Changing an antibody at the surface of an HTH domain

The target is an HTH (helix-turn-helix) domain-containing protein from Flavobacteriales, and the sequence used here may be just one domain of it. The binding site spans helices, strands and loops, mixing charged side chains with a small hydrophobic patch.

Target sequence: MRIRTIQKLIDLITQENTGNAKKISVLLGISERMVYKYLQILKQDFNAPVVFCRKKNSYVYTEKGNLNLYWQKK

The binder is an antibody Fv, numbered sequentially along each chain, and it starts as: VH: QVQLVESGGGLVKPGGSLRLSCAASGFTFSSTYMSWVRQAPGKGLEWVGRIESKSKSYTTDYAAPVKGRFTFSRDDSKNTLYLQMSSLKTEDTALYYCTTRLVDPTDDEGLTYYWGQGTLVTVSS VL: DIQMTQSPSSLSASVGDRVTITCRASQSISSYLNWYQQKPGKAPKFLIYAADLLKGGVPSRFRGSGSGTDFTLTISSLQPEDFATYYCQQKYSSVWTFGQGTKVEIK

Predicted complex (target, then binder):
């Protein structure tokens, strides 16, 4: 798992600009299987409320939240 | 099968204390936040607060009317959520639900909310 | 805290009617809004997330719309099983407030 790649996915979901898994695969240069694996990590390990929105053709969050993979001052 | 079972409700005098429990099963308890929601008899739903999972350091947020009087905790080894109530007031009388949100990691549309049956707390002199 | 105000507080309607319930937030909540249905003596049932996304298994006669501060739940053809109280809830702030509820009574 590459940290920069999953961060790019997190950012695309926040922007509501992912496309489906096939488009994400092309955008990130990873297999569709790896796309689903990253989505599973977000859901299971980070408890992120991620769903696919057919209307927006994007994965979206359903609750306002913040997911950061780096040190952040409070 | 996902199940949330609240217990510990009862009658208590104003100023008293009570501890509620929520036993969870059928999902990975340690990976999700838990929430309490209450409903006074004949009234609407009122969000009480939330406790995050270990990955978010078990941080808590409380609704203003209960802040400073209610404390959430959880024991991930026992799949149990706790609500410690103190300085109870008559307006705390309600049915207390525990709730959670689960996301099926293999289903793009598999997000849902689960609720227990509730446990009744009555604060009366 | 974000206040959620539902309108009307109650309504009566006949089977087959279109029913519209509104929910107004005291500040923008983007589209972070859930809708729930509650029947007497039961825990709430989840219907809609993100303002307009229907939970699987919920009948297509239910539709959510809106963003920002103004949101609507519409039941296009009311059925006897839709007699219930409906609640909105915002998922935008750290305090996830509910609306006060709208009771739908079937004549």
């Amino acid at each position: 798992m590459r940290i920069r790649t999953i961060q790019k996915l997190i950012d695309l979901i926040t922007q509501e600009n992912t496309g489906n898994a096939k488009k994400i695969s092309v955008l990130l240069g990873i297999s569709e299987r790896m796309v689903y694996k990253y989505l599973q990590i977000l859901k299971q390990d980070f408890n992120a409320p991620v769903v696919f929105c057919r209307k927006k053709n994007s994965y979206v969050y359903t609750e306002k939240g913040n997911l950061n993979l780096y040190w952040q001052k409070k | 099968q996902v199940q949330l079972v609240e217990s510990g409700g009862g009658l208590v005098k104003p100023g008293g204390s009570l501890r509620l429990s929520c036993a969870a099963s059928g999902f990975t308890f340690s990976s999700t936040y838990m929430s309490w929601v209450r409903q006074a008899p004949g009234k609407g739903l009122e969000w009480v607060g939330r406790i995050e999972s270990k990955s978010k350091s078990y941080t808590t947020d409380y609704a203003a009317p209960v802040k400073g009087r209610f404390t959430f905790s959880r024991d991930d080894s026992k799949n149990t959520l706790y609500l410690q109530m103190s300085s109870l007031k008559t307006e705390d009388t309600a049915l207390y639900y525990c709730t959670t949100r689960l996301v099926d990691p293999t289903d793009d549309e598999g997000l849902t909310y689960y609720w227990g049956q509730g446990t009744l707390v009555t604060v009366s002199s | 805290d974000i206040q959620m105000t539902q309108s009307p507080s109650s309504l009566s309607a006949s089977v087959g009617d279109r029913v519209t319930i509104t929910c107004r937030a005291s500040q923008s909540i983007s589209s972070y809004l859930n809708w729930y249905q509650q029947k007497p003596g039961k825990a709430p049932k989840f219907l809609i997330y993100a303002a307009d996304l229907l939970k699987g298994g919920v009948p297509s006669r239910f539709r959510g719309s809106g963003s920002g501060t103004d949101f609507t739940l519409t039941i296009s053809s009311l059925q006897p099983e839709d007699f219930a109280t409906y609640y909105c809830q915002q998922k935008y702030s750290s305090v996830w407030t509910f609306g006060q509820g709208t009771k739908v009574e079937i004549k």

Every structure and outcome here comes from prediction, and none has been measured. Each variant is built on the best design so far, the parent, and compared with it.

Q: Does heavy-chain T32Y with light-chain K55A help, hurt or make no difference?

A: It is predicted to be neutral. The tyrosine packs against target N47, where the threonine made a hydrogen bond, perhaps an even trade. Light-chain position 55 has no lasting target contact either way. The parent stays.

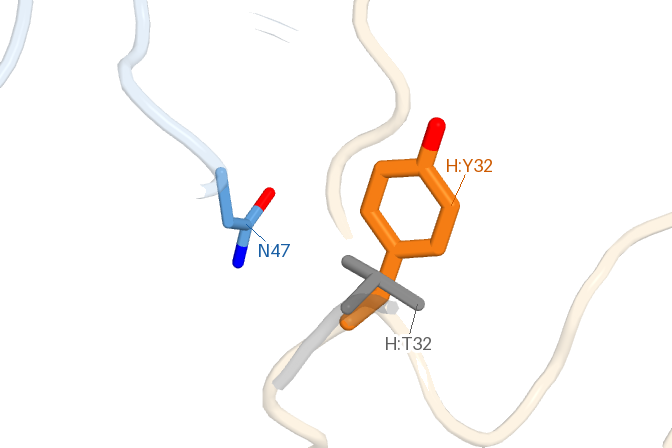
Heavy-chain T32Y beside target N47, with the old side chain in gray, the new one in orange and target residues in blue. Only one of the repeated predictions is pictured each time, with dashes for its possible hydrogen bonds; the text counts only contacts that most of the models share.

Q: With heavy-chain Y33R and light-chain Y32V, does the antibody hold on as well as before?

A: No, its predicted hold is far weaker. In the parent, heavy-chain Y33 hydrogen-bonds to target E63, and light-chain Y32 lies along target residues Y61 to K64. The variant cannot be placed reliably, so blaming the lost rings is an inference.

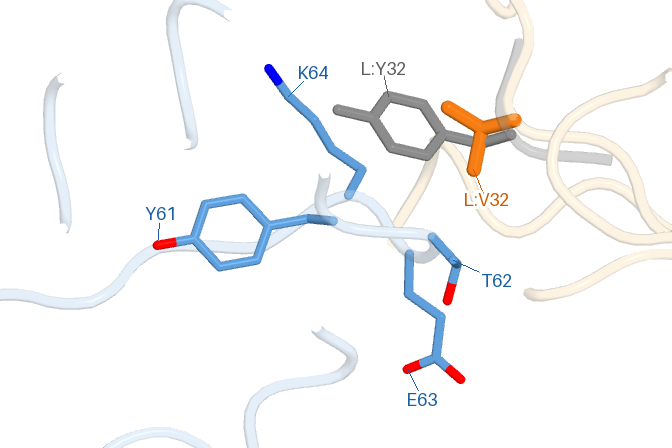
Light-chain Y32V laid onto the parent's pose, with target Y61, T62, E63 and K64.

Q: A colleague thinks heavy-chain S55D/P105G binds more poorly than the parent. Is that true?

A: Yes, far more poorly, by prediction. Heavy-chain S55 has no stable contact, while P105, in the CDR-H3 loop, rests on target Q40 and K43. No trustworthy pose emerges. Glycine may loosen a loop that proline stiffens, though the new aspartate could also contribute.

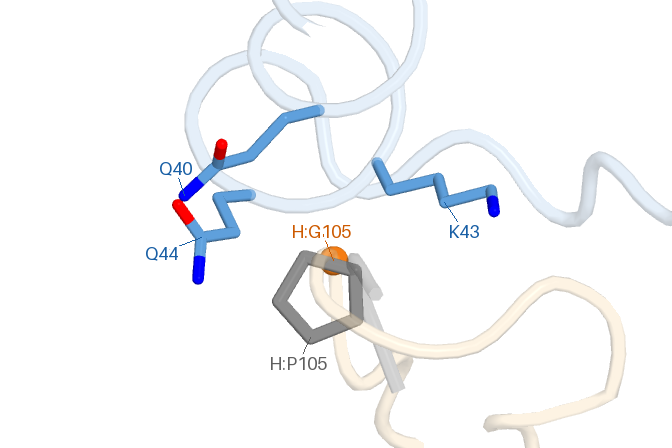
Heavy-chain P105G with target Q40, K43 and Q44.

Q: How does heavy-chain V103F/E109W rate: helpful, harmful or neutral?

A: Very harmful to predicted binding. The parent's valine packs against target K43, and its glutamate forms a salt bridge with target R54. Two bulky rings may not fit here, but there is no dependable structure to check.

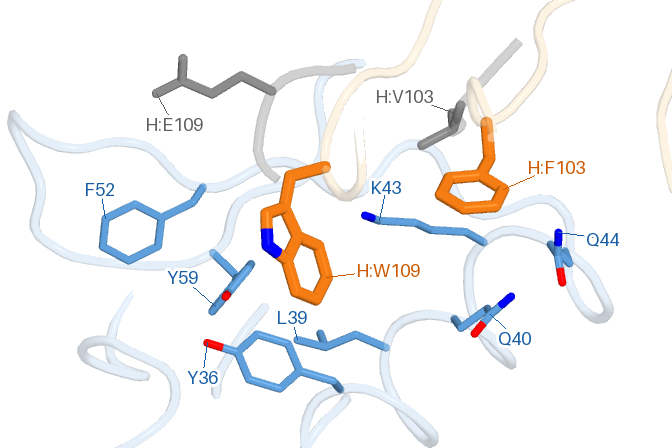
Heavy-chain V103F/E109W with target Y36, L39, Q40, K43, Q44, F52 and Y59.

Q: Does the variant with heavy-chain D104T and light-chain Y92H keep its grip?

A: No, the computed grip is much weaker. The aspartate only grazes target K43, whereas the tyrosine packs against target K64. That makes the tyrosine's loss the likelier cause, although the variant's pose is uncertain.

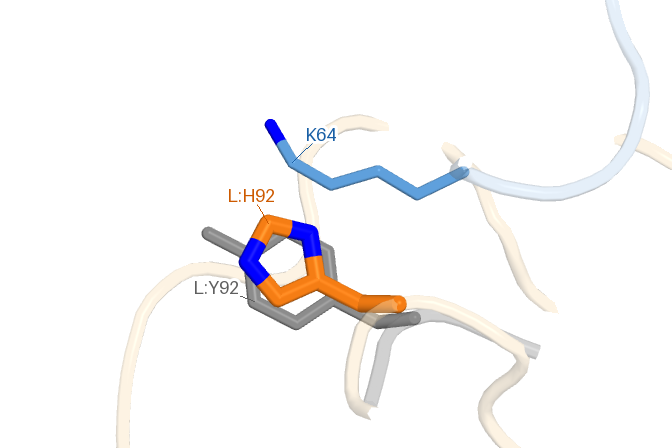
Light-chain Y92H with target K64.

Q: Is it true that heavy-chain R101V/V103N weakens binding?

A: Yes, the predicted loss is large. Heavy-chain R101 hydrogen-bonds to target N47, packs against target P49 and forms a salt bridge with target E63. Valine's side chain cannot supply those polar links, and asparagine puts a polar group where heavy-chain V103 meets target K43. The variant has no reliable pose, and either change could be responsible.

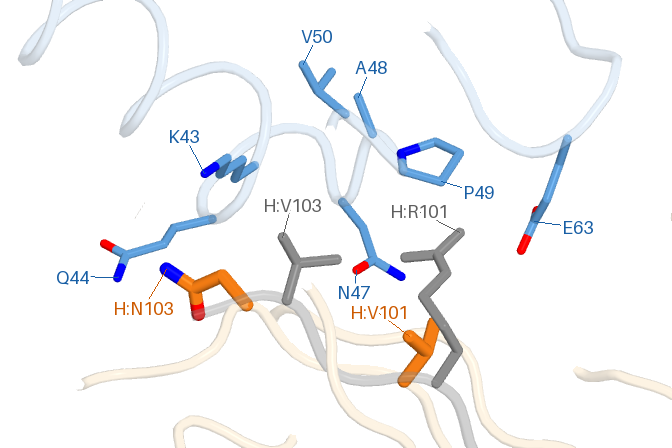
Heavy-chain R101V/V103N with target K43, Q44, N47, A48, P49, V50 and E63.

Q: Is heavy-chain R101P with light-chain Y32G a help, a hindrance or neither?

A: A hindrance, in the prediction. It removes both the arginine that bridges target N47 and E63 and the ring lying along target Y61 to K64. Both losses plausibly matter, but how this variant sits is unresolved.

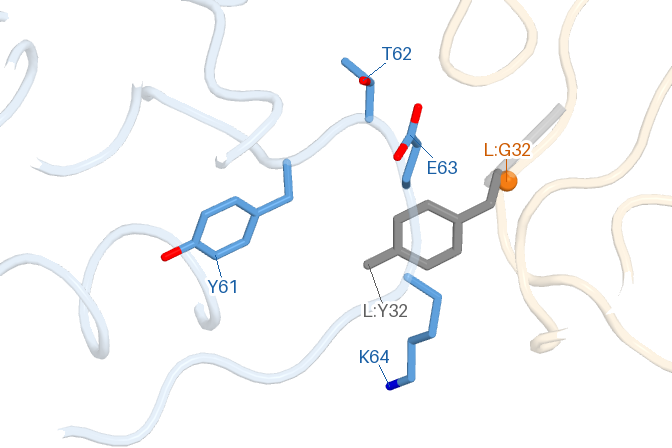
Light-chain Y32G laid onto the parent's pose, with target Y61, T62, E63 and K64.

Q: Does heavy-chain D104T/L111A hold the target as well as the parent does?

A: No, it is expected to hold less well. The leucine covers target P49, V51 and T62, while alanine only brushes P49. The threonine gains a backbone hydrogen bond to target K43, but heavy-chain D107 loses its own. Uncovering the hydrophobic patch is the likely cost.

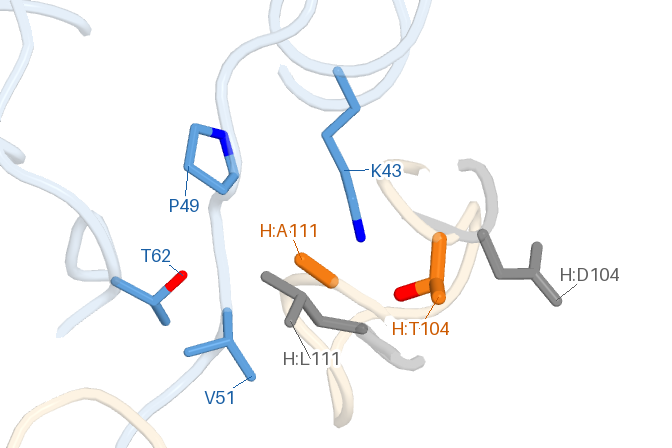
Heavy-chain D104T/L111A with target K43, P49, V51 and T62.

Q: My colleague expects poorer binding from heavy-chain S55V/Y113R. Does the prediction agree?

A: No, predicted binding is comparable. The valine finds new packing against target F46, while the arginine gives up the tyrosine's hydrogen bond to target E63. Gain and loss may cancel. The starting design remains the parent.

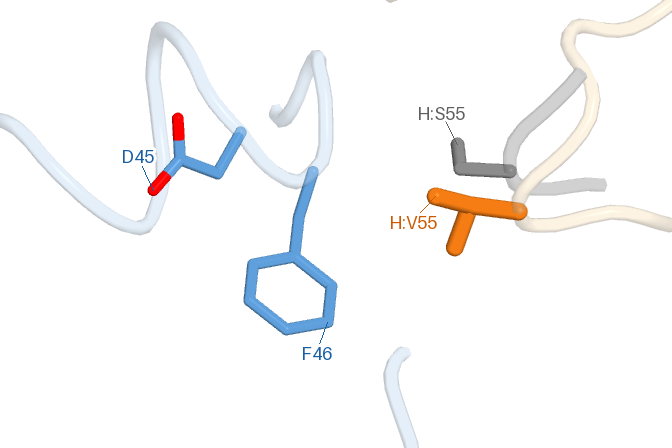
Heavy-chain S55V with target D45 and F46.

Q: Does heavy-chain S31T/D107N help, hurt or leave things level?

A: It helps predicted binding, and this variant becomes the parent. The threonine only skims target Q44 and N47, the asparagine keeps the backbone hydrogen bond to target K43, and heavy-chain T32 loses its bond to target N47. These contacts do not explain the gain.

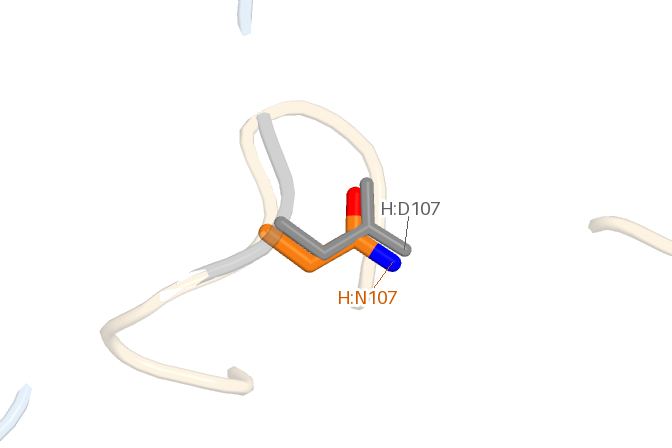
Heavy-chain D107N, with no target residue close enough to be drawn.

Q: With heavy-chain E109R and light-chain K91L, does the antibody still hold on as well?

A: Yes, and it is predicted to hold far better, so both changes carry forward. The arginine hydrogen-bonds to the backbone of target F52, replacing the glutamate's salt bridge to target R54. The leucine keeps the lysine's packing against target E63 and its backbone hydrogen bond with target K64, and light-chain A50 now meets target T62. Leucine may be easier to bury than a charged lysine, but neither change can be credited alone.

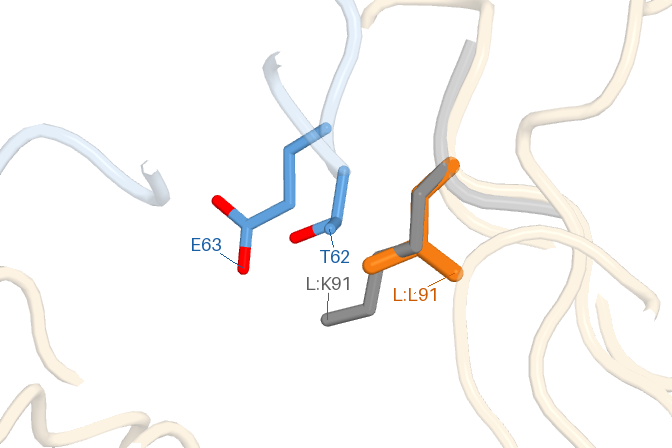
Light-chain K91L with target T62 and E63.

Q: Is it true that light-chain S31V/Y32F binds more poorly than this new parent?

A: Yes, computed binding is far poorer. The valine, like the serine, hardly reaches target K56. Phenylalanine keeps the tyrosine's packing against target T62, E63 and K64 and adds target Y61. The missing hydroxyl might matter, but the contacts do not account for the drop.

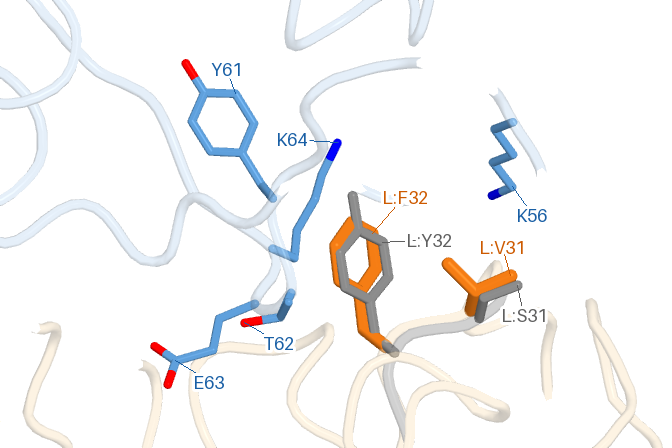
Light-chain S31V/Y32F with target K56, Y61, T62, E63 and K64.

Q: How would you rate heavy-chain T31A/D108P: helpful, harmful or neutral?

A: Neutral, as modelled, so the parent stays. The alanine remains at the fringe. Proline gives up the aspartate's packing and hydrogen bonds with target F52 and Y59, and its backbone bonds to target K43 instead. Heavy-chain R109 also gains packing against target Y36, which may compensate.

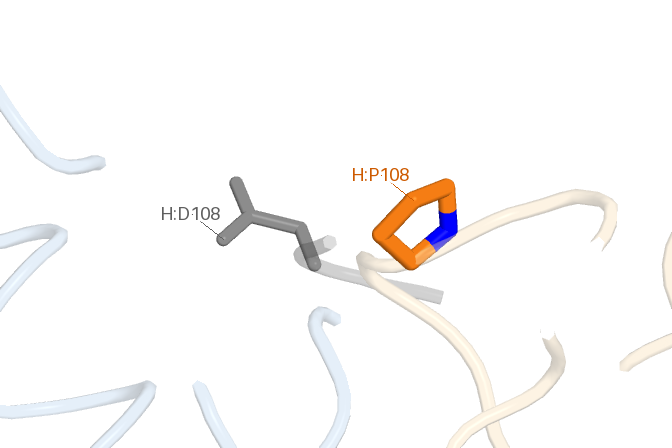
Heavy-chain D108P, with the parent laid onto the new pose and no target residue near enough to draw.

Q: Does heavy-chain D108G with light-chain L53R keep the parent's hold?

A: No, the predicted hold is far weaker. Glycine loses the contacts with target F52 and Y59. The arginine trades the leucine's packing against target C53 for contacts with target V51 and the F52 backbone. Since proline sheds the same aspartate contacts at no evident cost, glycine's flexibility or the light-chain change seems the better explanation.

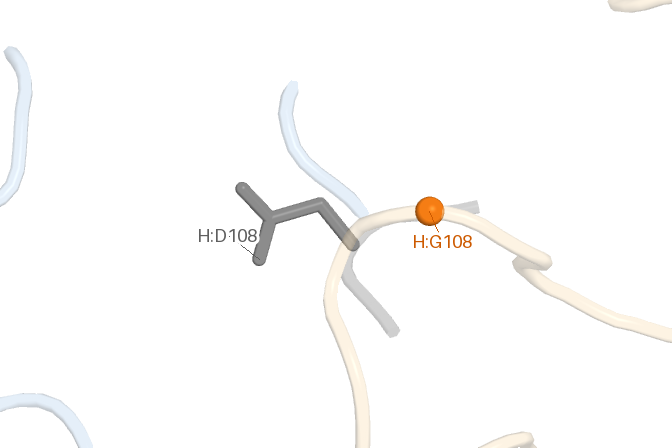
Heavy-chain D108G, with the parent laid onto the new pose and no target residue near enough to draw.

Q: A colleague suspects that heavy-chain S57V/R101E binds less well. Is that so?

A: Yes, much less well in the prediction, with no convincing pose. The serine only grazes target K74. Glutamate replaces the arginine that pairs with target E63, so repulsion may add to the cost of losing its contacts.

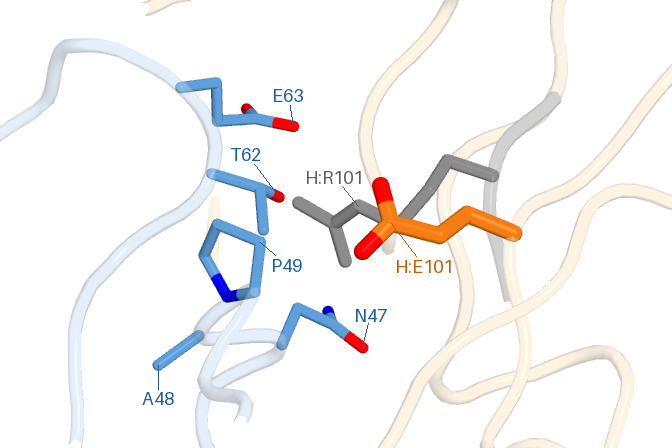
Heavy-chain R101E with target N47, A48, P49, T62 and E63.

Q: Does heavy-chain Y33W with light-chain W96T help, hurt or do neither?

A: It hurts predicted binding. Both original rings pack against target E63, and the tyrosine also hydrogen-bonds to it. The new tryptophan makes only glancing contact and the threonine has no lasting one, which probably leaves that glutamate poorly enclosed.

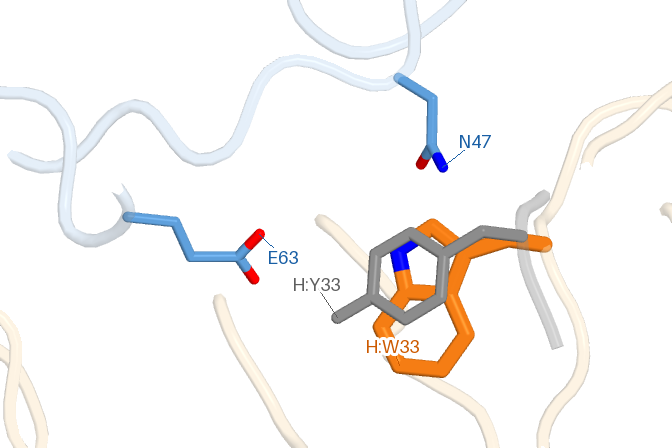
Heavy-chain Y33W with target N47 and E63.

Q: With heavy-chain R101N and light-chain W96H, is the hold as good as before?

A: No, it is computed to be far weaker. Asparagine hydrogen-bonds to target N47 and E63 but lacks the arginine's salt bridge and its packing against target N47 and P49. Histidine scarcely reaches target E63. Hydrogen bonds alone seem not to replace the charge and packing lost here.

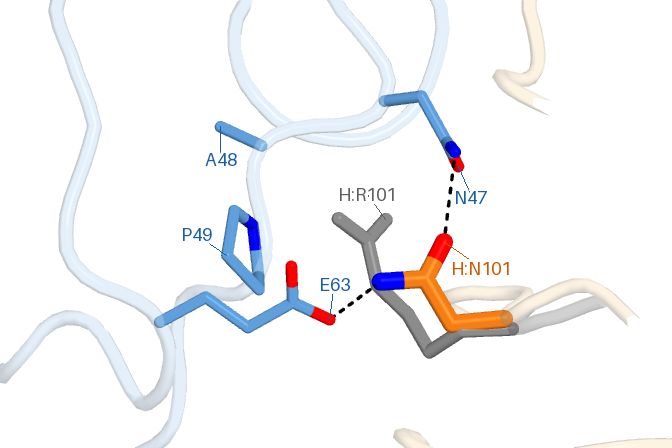
Heavy-chain R101N with target N47, A48, P49 and E63.

The best design carries heavy-chain S31T/D107N/E109R and light-chain K91L. It is predicted to bind far better than the start, with a confidently modelled interface.

Final sequence: VH: QVQLVESGGGLVKPGGSLRLSCAASGFTFSTTYMSWVRQAPGKGLEWVGRIESKSKSYTTDYAAPVKGRFTFSRDDSKNTLYLQMSSLKTEDTALYYCTTRLVDPTNDRGLTYYWGQGTLVTVSS VL: DIQMTQSPSSLSASVGDRVTITCRASQSISSYLNWYQQKPGKAPKFLIYAADLLKGGVPSRFRGSGSGTDFTLTISSLQPEDFATYYCQQLYSSVWTFGQGTKVEIK

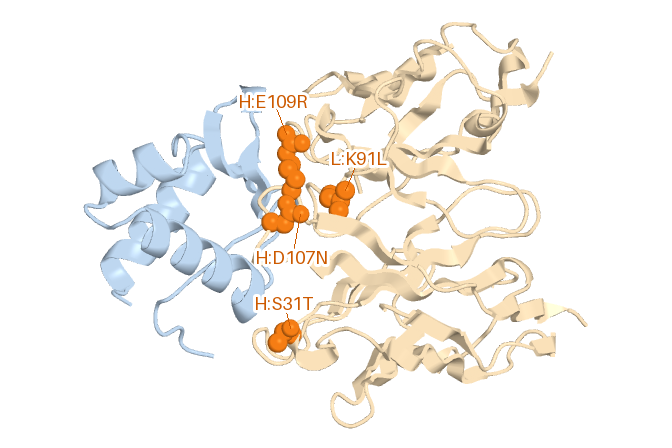
The final complex, with the target in pale blue, the binder in pale orange and side chains that differ from the start as orange spheres.

What does this target want from a binder? Every change comes paired with another, so lessons about single positions are inferences. The predictions favor surrounding target E63 with the long, positive heavy-chain R101 and the rings of heavy-chain Y33 and light-chain Y32 and W96. They also favor light-chain Y92 against target K64, and a sizeable hydrophobic side chain, heavy-chain L111, over target P49 and V51. The compact heavy-chain V103 and P105 suit the helix around target K43.

The largest predicted gain pairs an arginine at heavy-chain 109, reaching the backbone of target F52, with an uncharged leucine at light-chain 91. Heavy-chain T32 and Y113 appear more forgiving. The predictions argue against replacing heavy-chain R101, shrinking heavy-chain L111, altering the rings around target E63 and K64, or putting glycine at heavy-chain 105 or 108.